# Side-chain edits at the interface of a minibinder and a VapC toxin

The surface covered by the binder runs along an exposed strand of the target, between hydrophobic patches bordered by charged residues. The target is a type II toxin-antitoxin system VapC family toxin from Flavobacteriales, and the binder has 68 residues. All structures were modelled, and every statement about binding came from a computed assessment of the interface, not from measurement.

Target sequence: MRILIDANIIIYSAHKDKESLRKWLQKQSLSISSINQLEVLGYHKITKEEIVLSKNFFSLCQIISITQTIIEEAIKFRQEKSMSLGDSIVAASAKENNLPIATANIKDFEHI

Starting binder sequence: MSLEEFAKIYAKNNKNPKEFKKYVEALEQYAEELREDGIPARASIMPRKDGTGIPTLVIPKDDDFEEQ

Structure prediction before any mutation:
């Protein structure tokens, strides 16, 4: 299945007890936003081992660039509800590419 | 209202209703598979004010629900 994942899913899947999540992710056609790379690799507590693992993981993903069209859609998302810059870019990227999202963020993405 | 009922509502406003419904159904199956493995995943829909939605798979962090 084609799916856009956020930074928290990437980080969460790296935990030792999340092998089943990692195996599930490996079966999917993964996309990430460039904002997800920034959030993961730019984390101030990231270790050298985590950088290597994350870069290897990103090499298997389709990377969605942050275009002006995506920014314009992200603006609309943030006008509708309170959400972070990163979440708005992820949501806009999914909308523009007709992708479902996998996320750990209950508030921003499970609004039923 | 059930996820299936929400999916019907949002699908008719989306550009490709059949594809939208297929995504929601697939996410529900994946959420069940992950739950069987102890990961508390849920299928959902992120609503938009224009009546469209984005199919989502929500995987809450352990420290919110299963902290050791």
């Amino acid at each position: 299945m084609r799916i856009l994942i956020d930074a928290n899913i990437i980080i969460y899947s790296a935990h030792k007890d999340k092998e089943s999540l990692r195996k599930w992710l490996q079966k999917q056609s993964l996309s990430i936003s460039s904002i997800n790379q920034l959030e993961v690799l730019g984390y101030h507590k990231i270790t050298k081992e985590e950088i290597v693992l994350s870069k290897n993981f990103f090499s298997l993903c389709q990377i969605i660039s942050i275009t002006q069209t995506i920014i314009e859609e992200a603006i609309k998302f943030r006008q509708e509800k309170s959400m972070s810059l990163g979440d708005s870019i992820v949501a806009a990227s999914a909308k523009e590419n007709n992708l479902p999202i996998a996320t750990a963020n209950i508030k921003d993405f499970e609004h039923i | 209202m059930s996820l299936e009922e929400f999916a019907k509502i949002y699908a008719k406003n989306n550009k490709n209703p059949k594809e939208f419904k297929k995504y929601v159904e697939a996410l529900e199956q994946y959420a069940e598979e992950l739950r069987e493995d102890g990961i508390p995943a849920r299928a959902s829909i992120m609503p938009r004010k224009d009546g469209t939605g984005i199919p989502t798979l929500v995987i809450p962090k352990d420290d919110d629900f299963e902290e050791q």

The binder's second strand paired with the target's backbone at Ile101 and Thr103, while its second helix lay across target Met1 and Trp24. Each design carried two edits to the binder and was compared with the working design, the best one up to that point.

## The strands and their neighbouring loops

Changing arginine 48 to glutamine and lysine 49 to phenylalanine was predicted to be deleterious. At the end of the first strand, binder Arg48 had formed salt bridges with target Glu73 and Glu80. Glutamine still lay against target Phe77 but lost both bridges, which probably mattered. In the adjoining loop, phenylalanine kept the lysine's contact with target Glu80 and also reached Lys76.

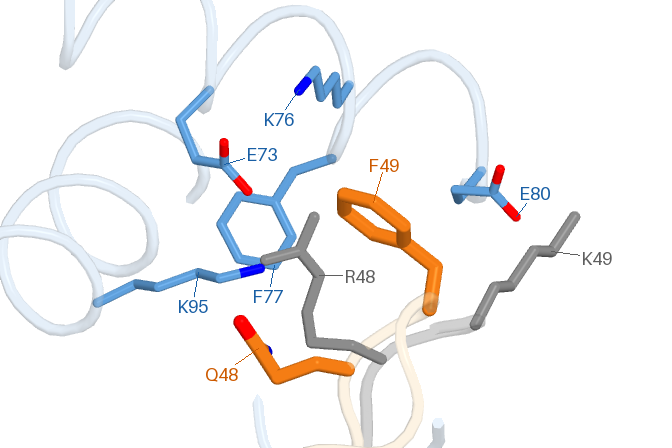
Arginine 48 to glutamine and lysine 49 to phenylalanine near target Glu73, Phe77 and Glu80, with old side chains gray, new ones orange and target residues blue. Each close-up shows one of several predicted models, with close polar atoms joined by dashes; a bond that most other predictions lack is treated as absent in the text.

Predicted binding was essentially unchanged by leucine 57 to isoleucine with aspartate 62 to glutamate. In the second strand, isoleucine preserved the backbone pairing and the packing against target Trp24 and Ala102. In the following loop, glutamate gave up the aspartate's hydrogen bond to target Tyr12 and salt bridge to Lys18, but also escaped the like charge of Asp17.

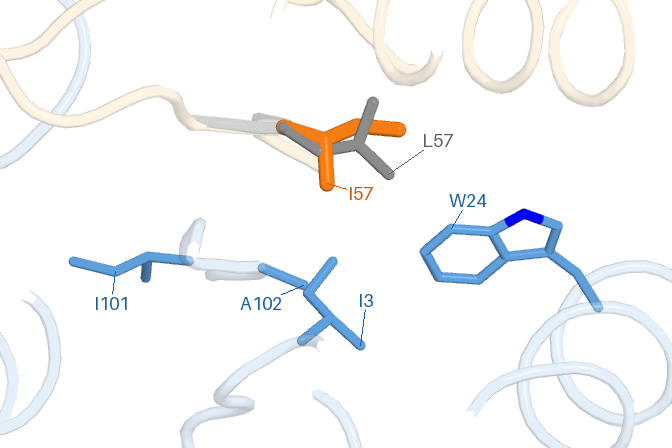
Leucine 57 to isoleucine beside target Ile3, Trp24, Ile101 and Ala102.

## The helix face and the second strand

The design with leucine 27 to tyrosine and proline 55 to alanine ranked far lower. Binder Leu27, in the second helix, had rested on target Met1, and Pro55, in the second strand, had made a backbone hydrogen bond to target Ile101. The edited binder could not be placed reliably, so crowding by tyrosine and loss of proline's rigidity remained only possibilities.

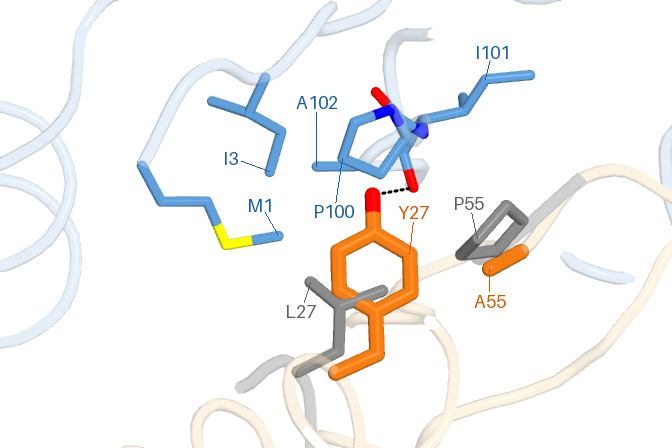
Leucine 27 to tyrosine and proline 55 to alanine, with target Met1, Pro100 and Ile101.

Two edits in the second helix, leucine 27 to valine and leucine 34 to tyrosine, were expected to hurt binding severely. The shorter valine touched target Pro100 instead of Met1. Tyrosine kept the contact with target Trp24 and added Leu21, but binder Asp37 and Ile39 lost contacts with Ser20 and Leu21, respectively. The size changes may have disturbed how the helix sat.

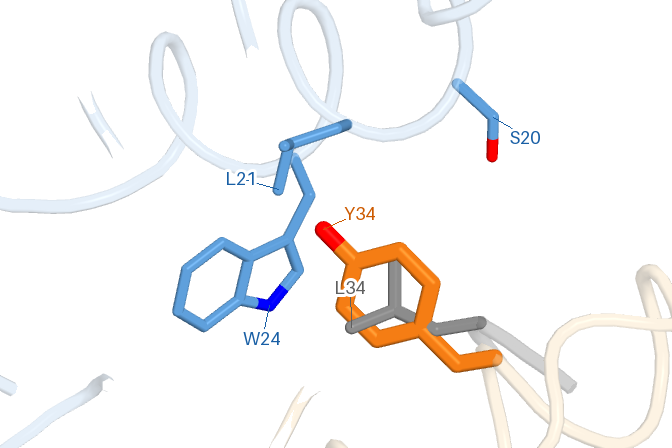
Leucine 34 to tyrosine near target Ser20, Leu21 and Trp24.

Alanine 26 to proline, together with valine 58 to alanine, was predicted to diminish binding. Position 26 no longer touched target Met1, and binder Tyr23 lost its packing on Met1 and Pro100, perhaps because proline distorted the second helix. In the second strand, alanine only grazed target Ile106, against which valine had packed.

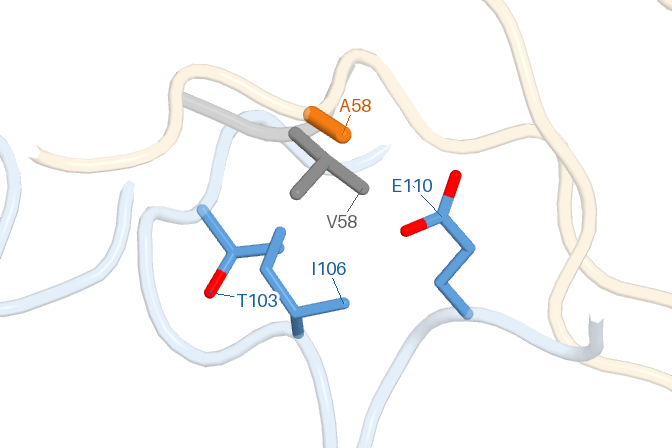
Valine 58 to alanine near target Thr103, Ile106 and Glu110.

## The paired strands

Predicted binding was greatly reduced by arginine 42 to lysine and methionine 46 to arginine, both in the first strand. Position 42 went from marginal contact to none that persisted. Binder Met46 had packed against target Ala91 and Phe109; arginine kept Phe109 and gained a salt bridge to Asp108, but left Ala91. Binder Asp62 also lost its salt bridge to target Lys18. A charged group may have been a poor fit for the nonpolar site at position 46.

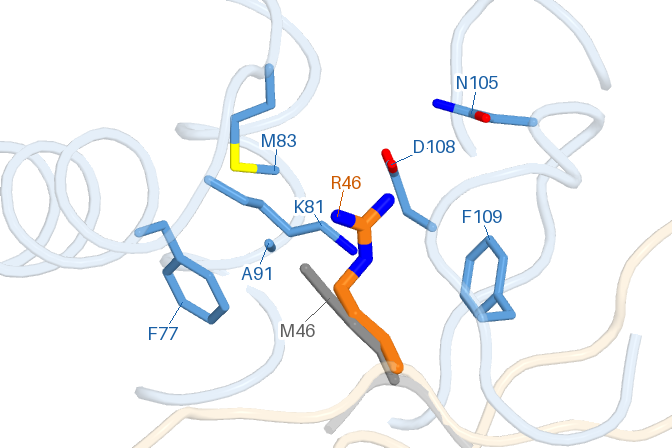
Methionine 46 to arginine among target Ala91, Asp108 and Phe109.

Methionine 46 to isoleucine with lysine 49 to tyrosine also ranked much lower. Isoleucine touched only target Phe109, and binder Thr56 lost its contact with that residue. Tyrosine added a hydrogen bond to the backbone of target Glu80. Since isoleucine is nonpolar, the site may have needed methionine's unbranched shape as well, although the tyrosine could have contributed.

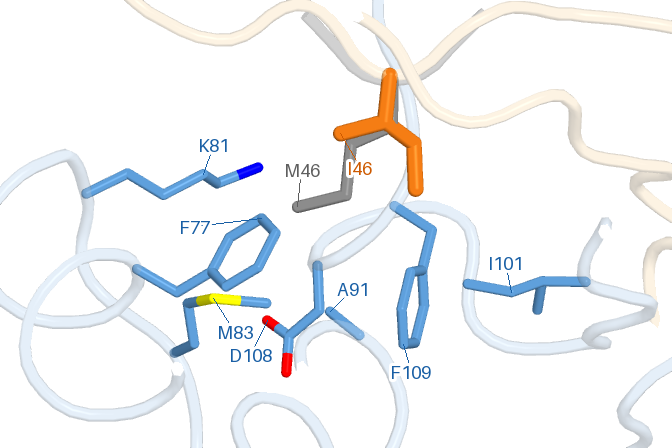
Methionine 46 to isoleucine near target Phe77, Ala91 and Phe109.

Serine 44 to lysine and leucine 57 to glutamine were predicted to be strongly deleterious, and no dependable binding arrangement emerged. Binder Ser44, in the first strand, had only brushed target Phe109 and Ile112, whereas Leu57 had packed on Trp24 and Ala102. Given the earlier tolerance of isoleucine, a polar amide at this hydrophobic position was a plausible cause, though the lysine could not be excluded.

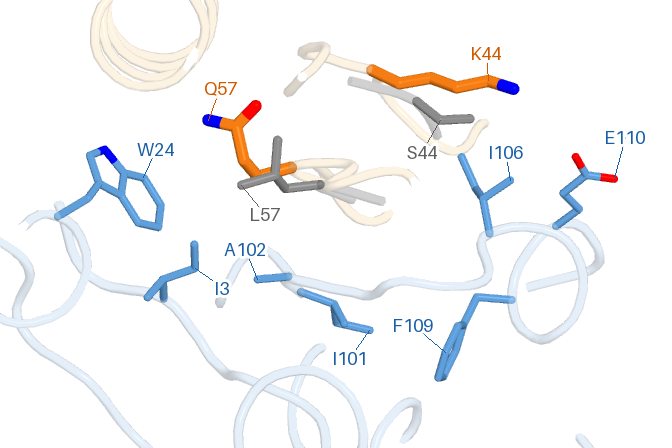
Leucine 57 to glutamine and serine 44 to lysine, with target Trp24, Ala102 and Phe109.

## The flanks of the strand pairing

Leucine 34 to alanine combined with arginine 48 to lysine was expected to hurt. Alanine still touched target Trp24, but binder Leu57 no longer did. Lysine retained the positive charge, yet formed neither salt bridge and lay against the like-charged target Lys95. This suggested that arginine's reach and broad guanidinium group mattered beyond charge alone.

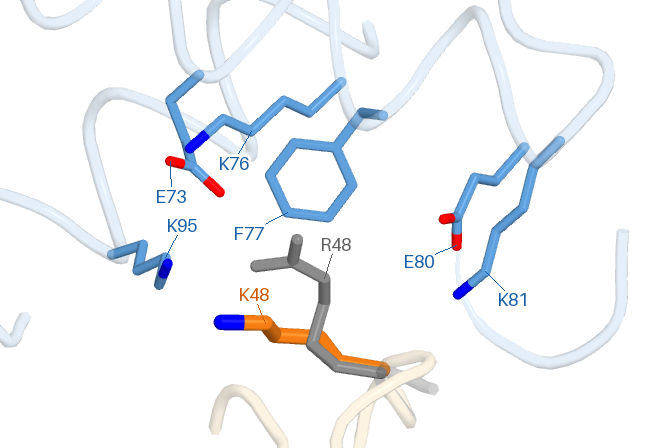
Arginine 48 to lysine near target Glu73, Phe77, Glu80 and Lys95.

With serine 44 to proline and isoleucine 59 to leucine, predicted binding fell sharply. At the end of the second strand, leucine kept the contacts with target Ile9, Tyr12 and Thr103 and added Leu21 and Ala104. Proline made no lasting contact and, lacking a backbone NH, may have disrupted the first strand. The second helix also lost contacts with target Met1, Ser20 and Trp24.

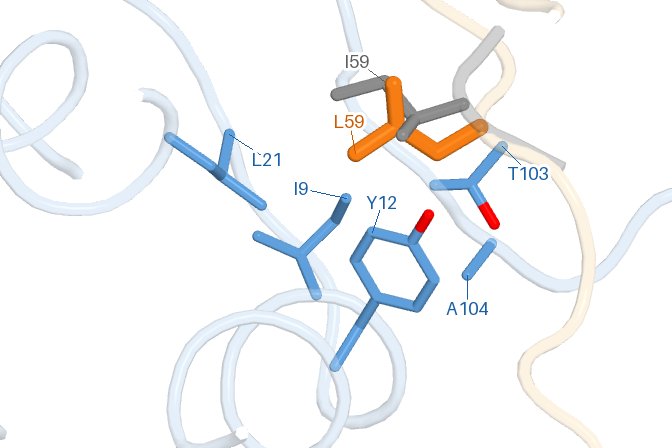
Isoleucine 59 to leucine among target Ile9, Tyr12, Leu21 and Ala104.

Serine 44 to tyrosine and lysine 61 to arginine were predicted to be neutral. The tyrosine packed against target Phe109 and Ile112, while loop position 61 exchanged a contact with target Ala104 for one with Tyr12. Position 44 therefore seemed able to accept a large side chain, with no net gain for this pair.

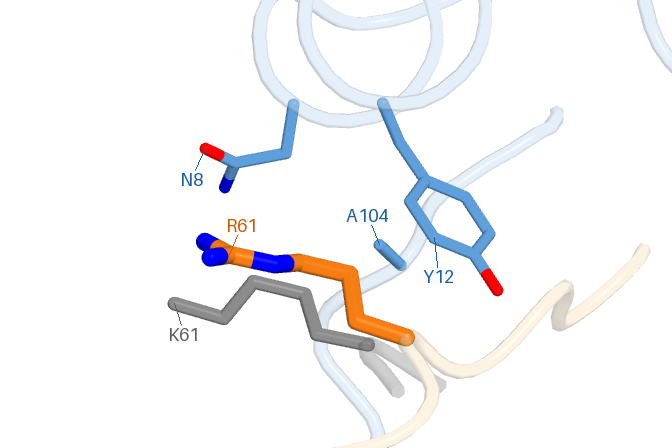
Lysine 61 to arginine near target Asn8, Tyr12 and Ala104.

Alanine 26 to glycine with arginine 42 to tyrosine was predicted to be beneficial, and this became the working design. Glycine barely reached target Met1, and tyrosine, like the arginine before it, only skimmed Ile106. Elsewhere, binder Tyr30 gained a hydrogen bond to the backbone of target Met1 and Phe65 met Ile11, while Asp37 left Ser20. A small repositioning may have helped, but the edited residues' own contacts did not explain the gain.

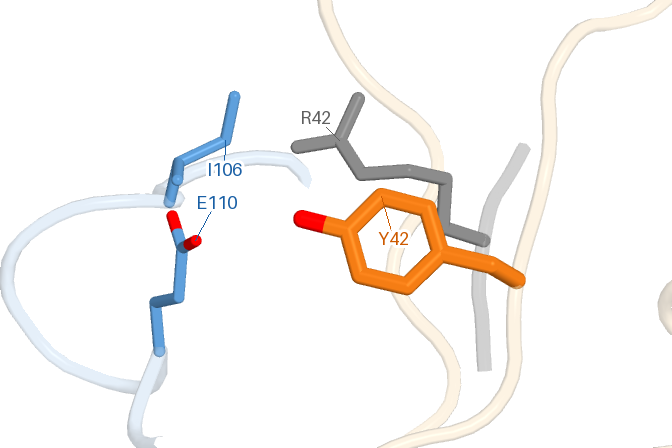
Arginine 42 to tyrosine near target Ile106 and Glu110.

On this new background, arginine 48 to proline and isoleucine 54 to valine ranked far lower. Proline touched target Phe77 and Glu80 but, like glutamine and lysine, formed neither salt bridge. In the second strand, the shorter valine kept target Ile101 and lost Phe77. Binder Tyr30 also lost its hydrogen bonds to target Met1 and Gln28, so the damage appeared to spread beyond the edited site.

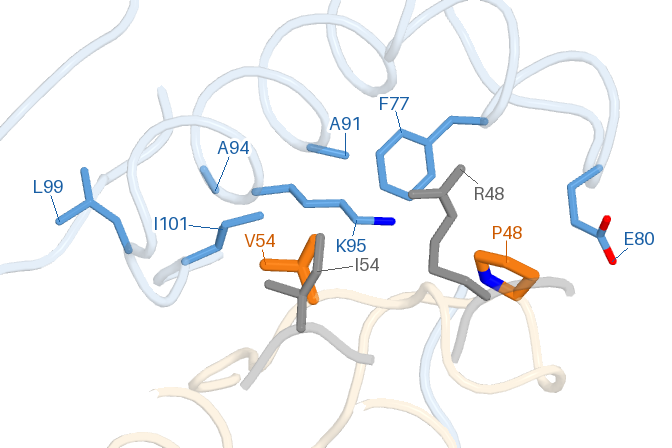
Isoleucine 54 to valine and arginine 48 to proline, with target Phe77, Glu80 and Ile101.

## The rim and the helices

Predicted binding was reduced by isoleucine 39 to leucine and isoleucine 45 to leucine. Loop position 39 still packed on target Ser20 and Leu21. In the first strand, position 45 lost its packing and backbone hydrogen bond with target His111, and binder Phe65 left target Ile11. Isoleucine's branching near the backbone favors a strand conformation, which leucine may have supported less well.

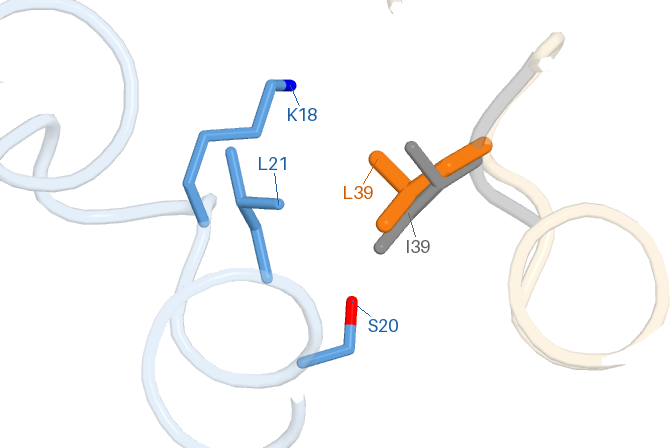
Isoleucine 39 to leucine near target Lys18, Ser20 and Leu21.

Phenylalanine 6 to leucine and glutamate 19 to leucine were predicted to boost binding, and both joined the working design. In the first helix, position 6 largely withdrew from target Ile112. In the second, position 19 lost its hydrogen bond to target Asn98. Binder Phe65 also left target Ile11, so the contacts offered no explanation for the improvement.

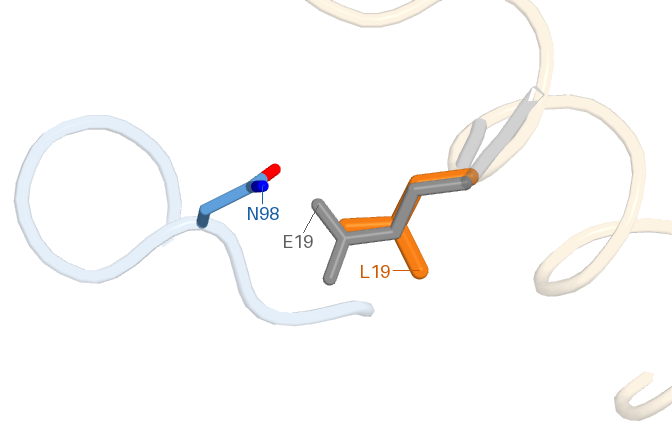
Glutamate 19 to leucine beside target Asn98.

Tyrosine 23 to glutamine with valine 58 to isoleucine ranked about the same as the working design. In the second helix, glutamine kept the hydrogen bond to the backbone of target Asn98 and the packing on Met1 and Pro100, but stopped packing on Asn98 and Leu99. Isoleucine packed against target Ile106, which valine by then only grazed. The loss and gain may have offset each other.

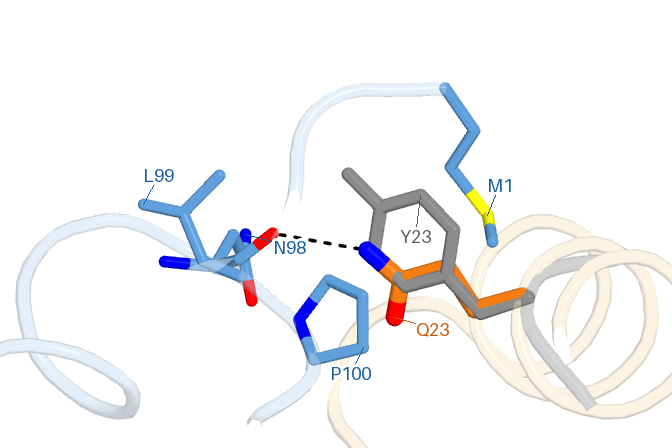
Tyrosine 23 to glutamine near target Met1, Asn98, Leu99 and Pro100.

## The interface as a whole

The best design carried four edits: phenylalanine 6 to leucine, glutamate 19 to leucine, alanine 26 to glycine and arginine 42 to tyrosine. It ranked higher than the start, and its interface was predicted with confidence.

Final binder sequence: MSLEELAKIYAKNNKNPKLFKKYVEGLEQYAEELREDGIPAYASIMPRKDGTGIPTLVIPKDDDFEEQ

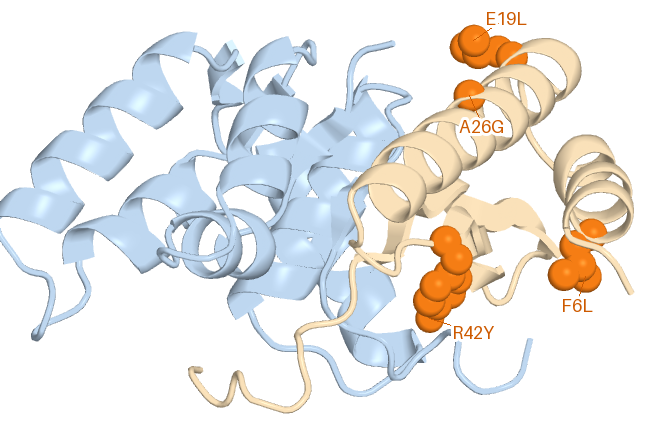
The final complex, with the target pale blue, the binder pale orange and side chains that differ from the start as orange spheres.

Because edits came in pairs, preferences at single positions remained inferences. The predictions favored a binder strand paired with target Ile101 and Thr103 through positions 55, 57 and 59, with leucine or isoleucine at 57 against target Trp24 and Ala102. They favored binder Arg48 bridging target Glu73 and Glu80, Ile54 on Phe77 and Ile101, and Met46 on Phe109. In the second helix, they favored leucines at 27 and 34 and a tyrosine at 30, covering target Met1, Pro100 and Trp24.

Predicted gains came from peripheral positions that ended up making little contact, and added contacts were no guarantee of improvement. The predictions argued against replacing Arg48, placing polar or charged side chains at 46 or 57, introducing proline into the second helix or first strand, and assuming that similar hydrophobic residues are interchangeable.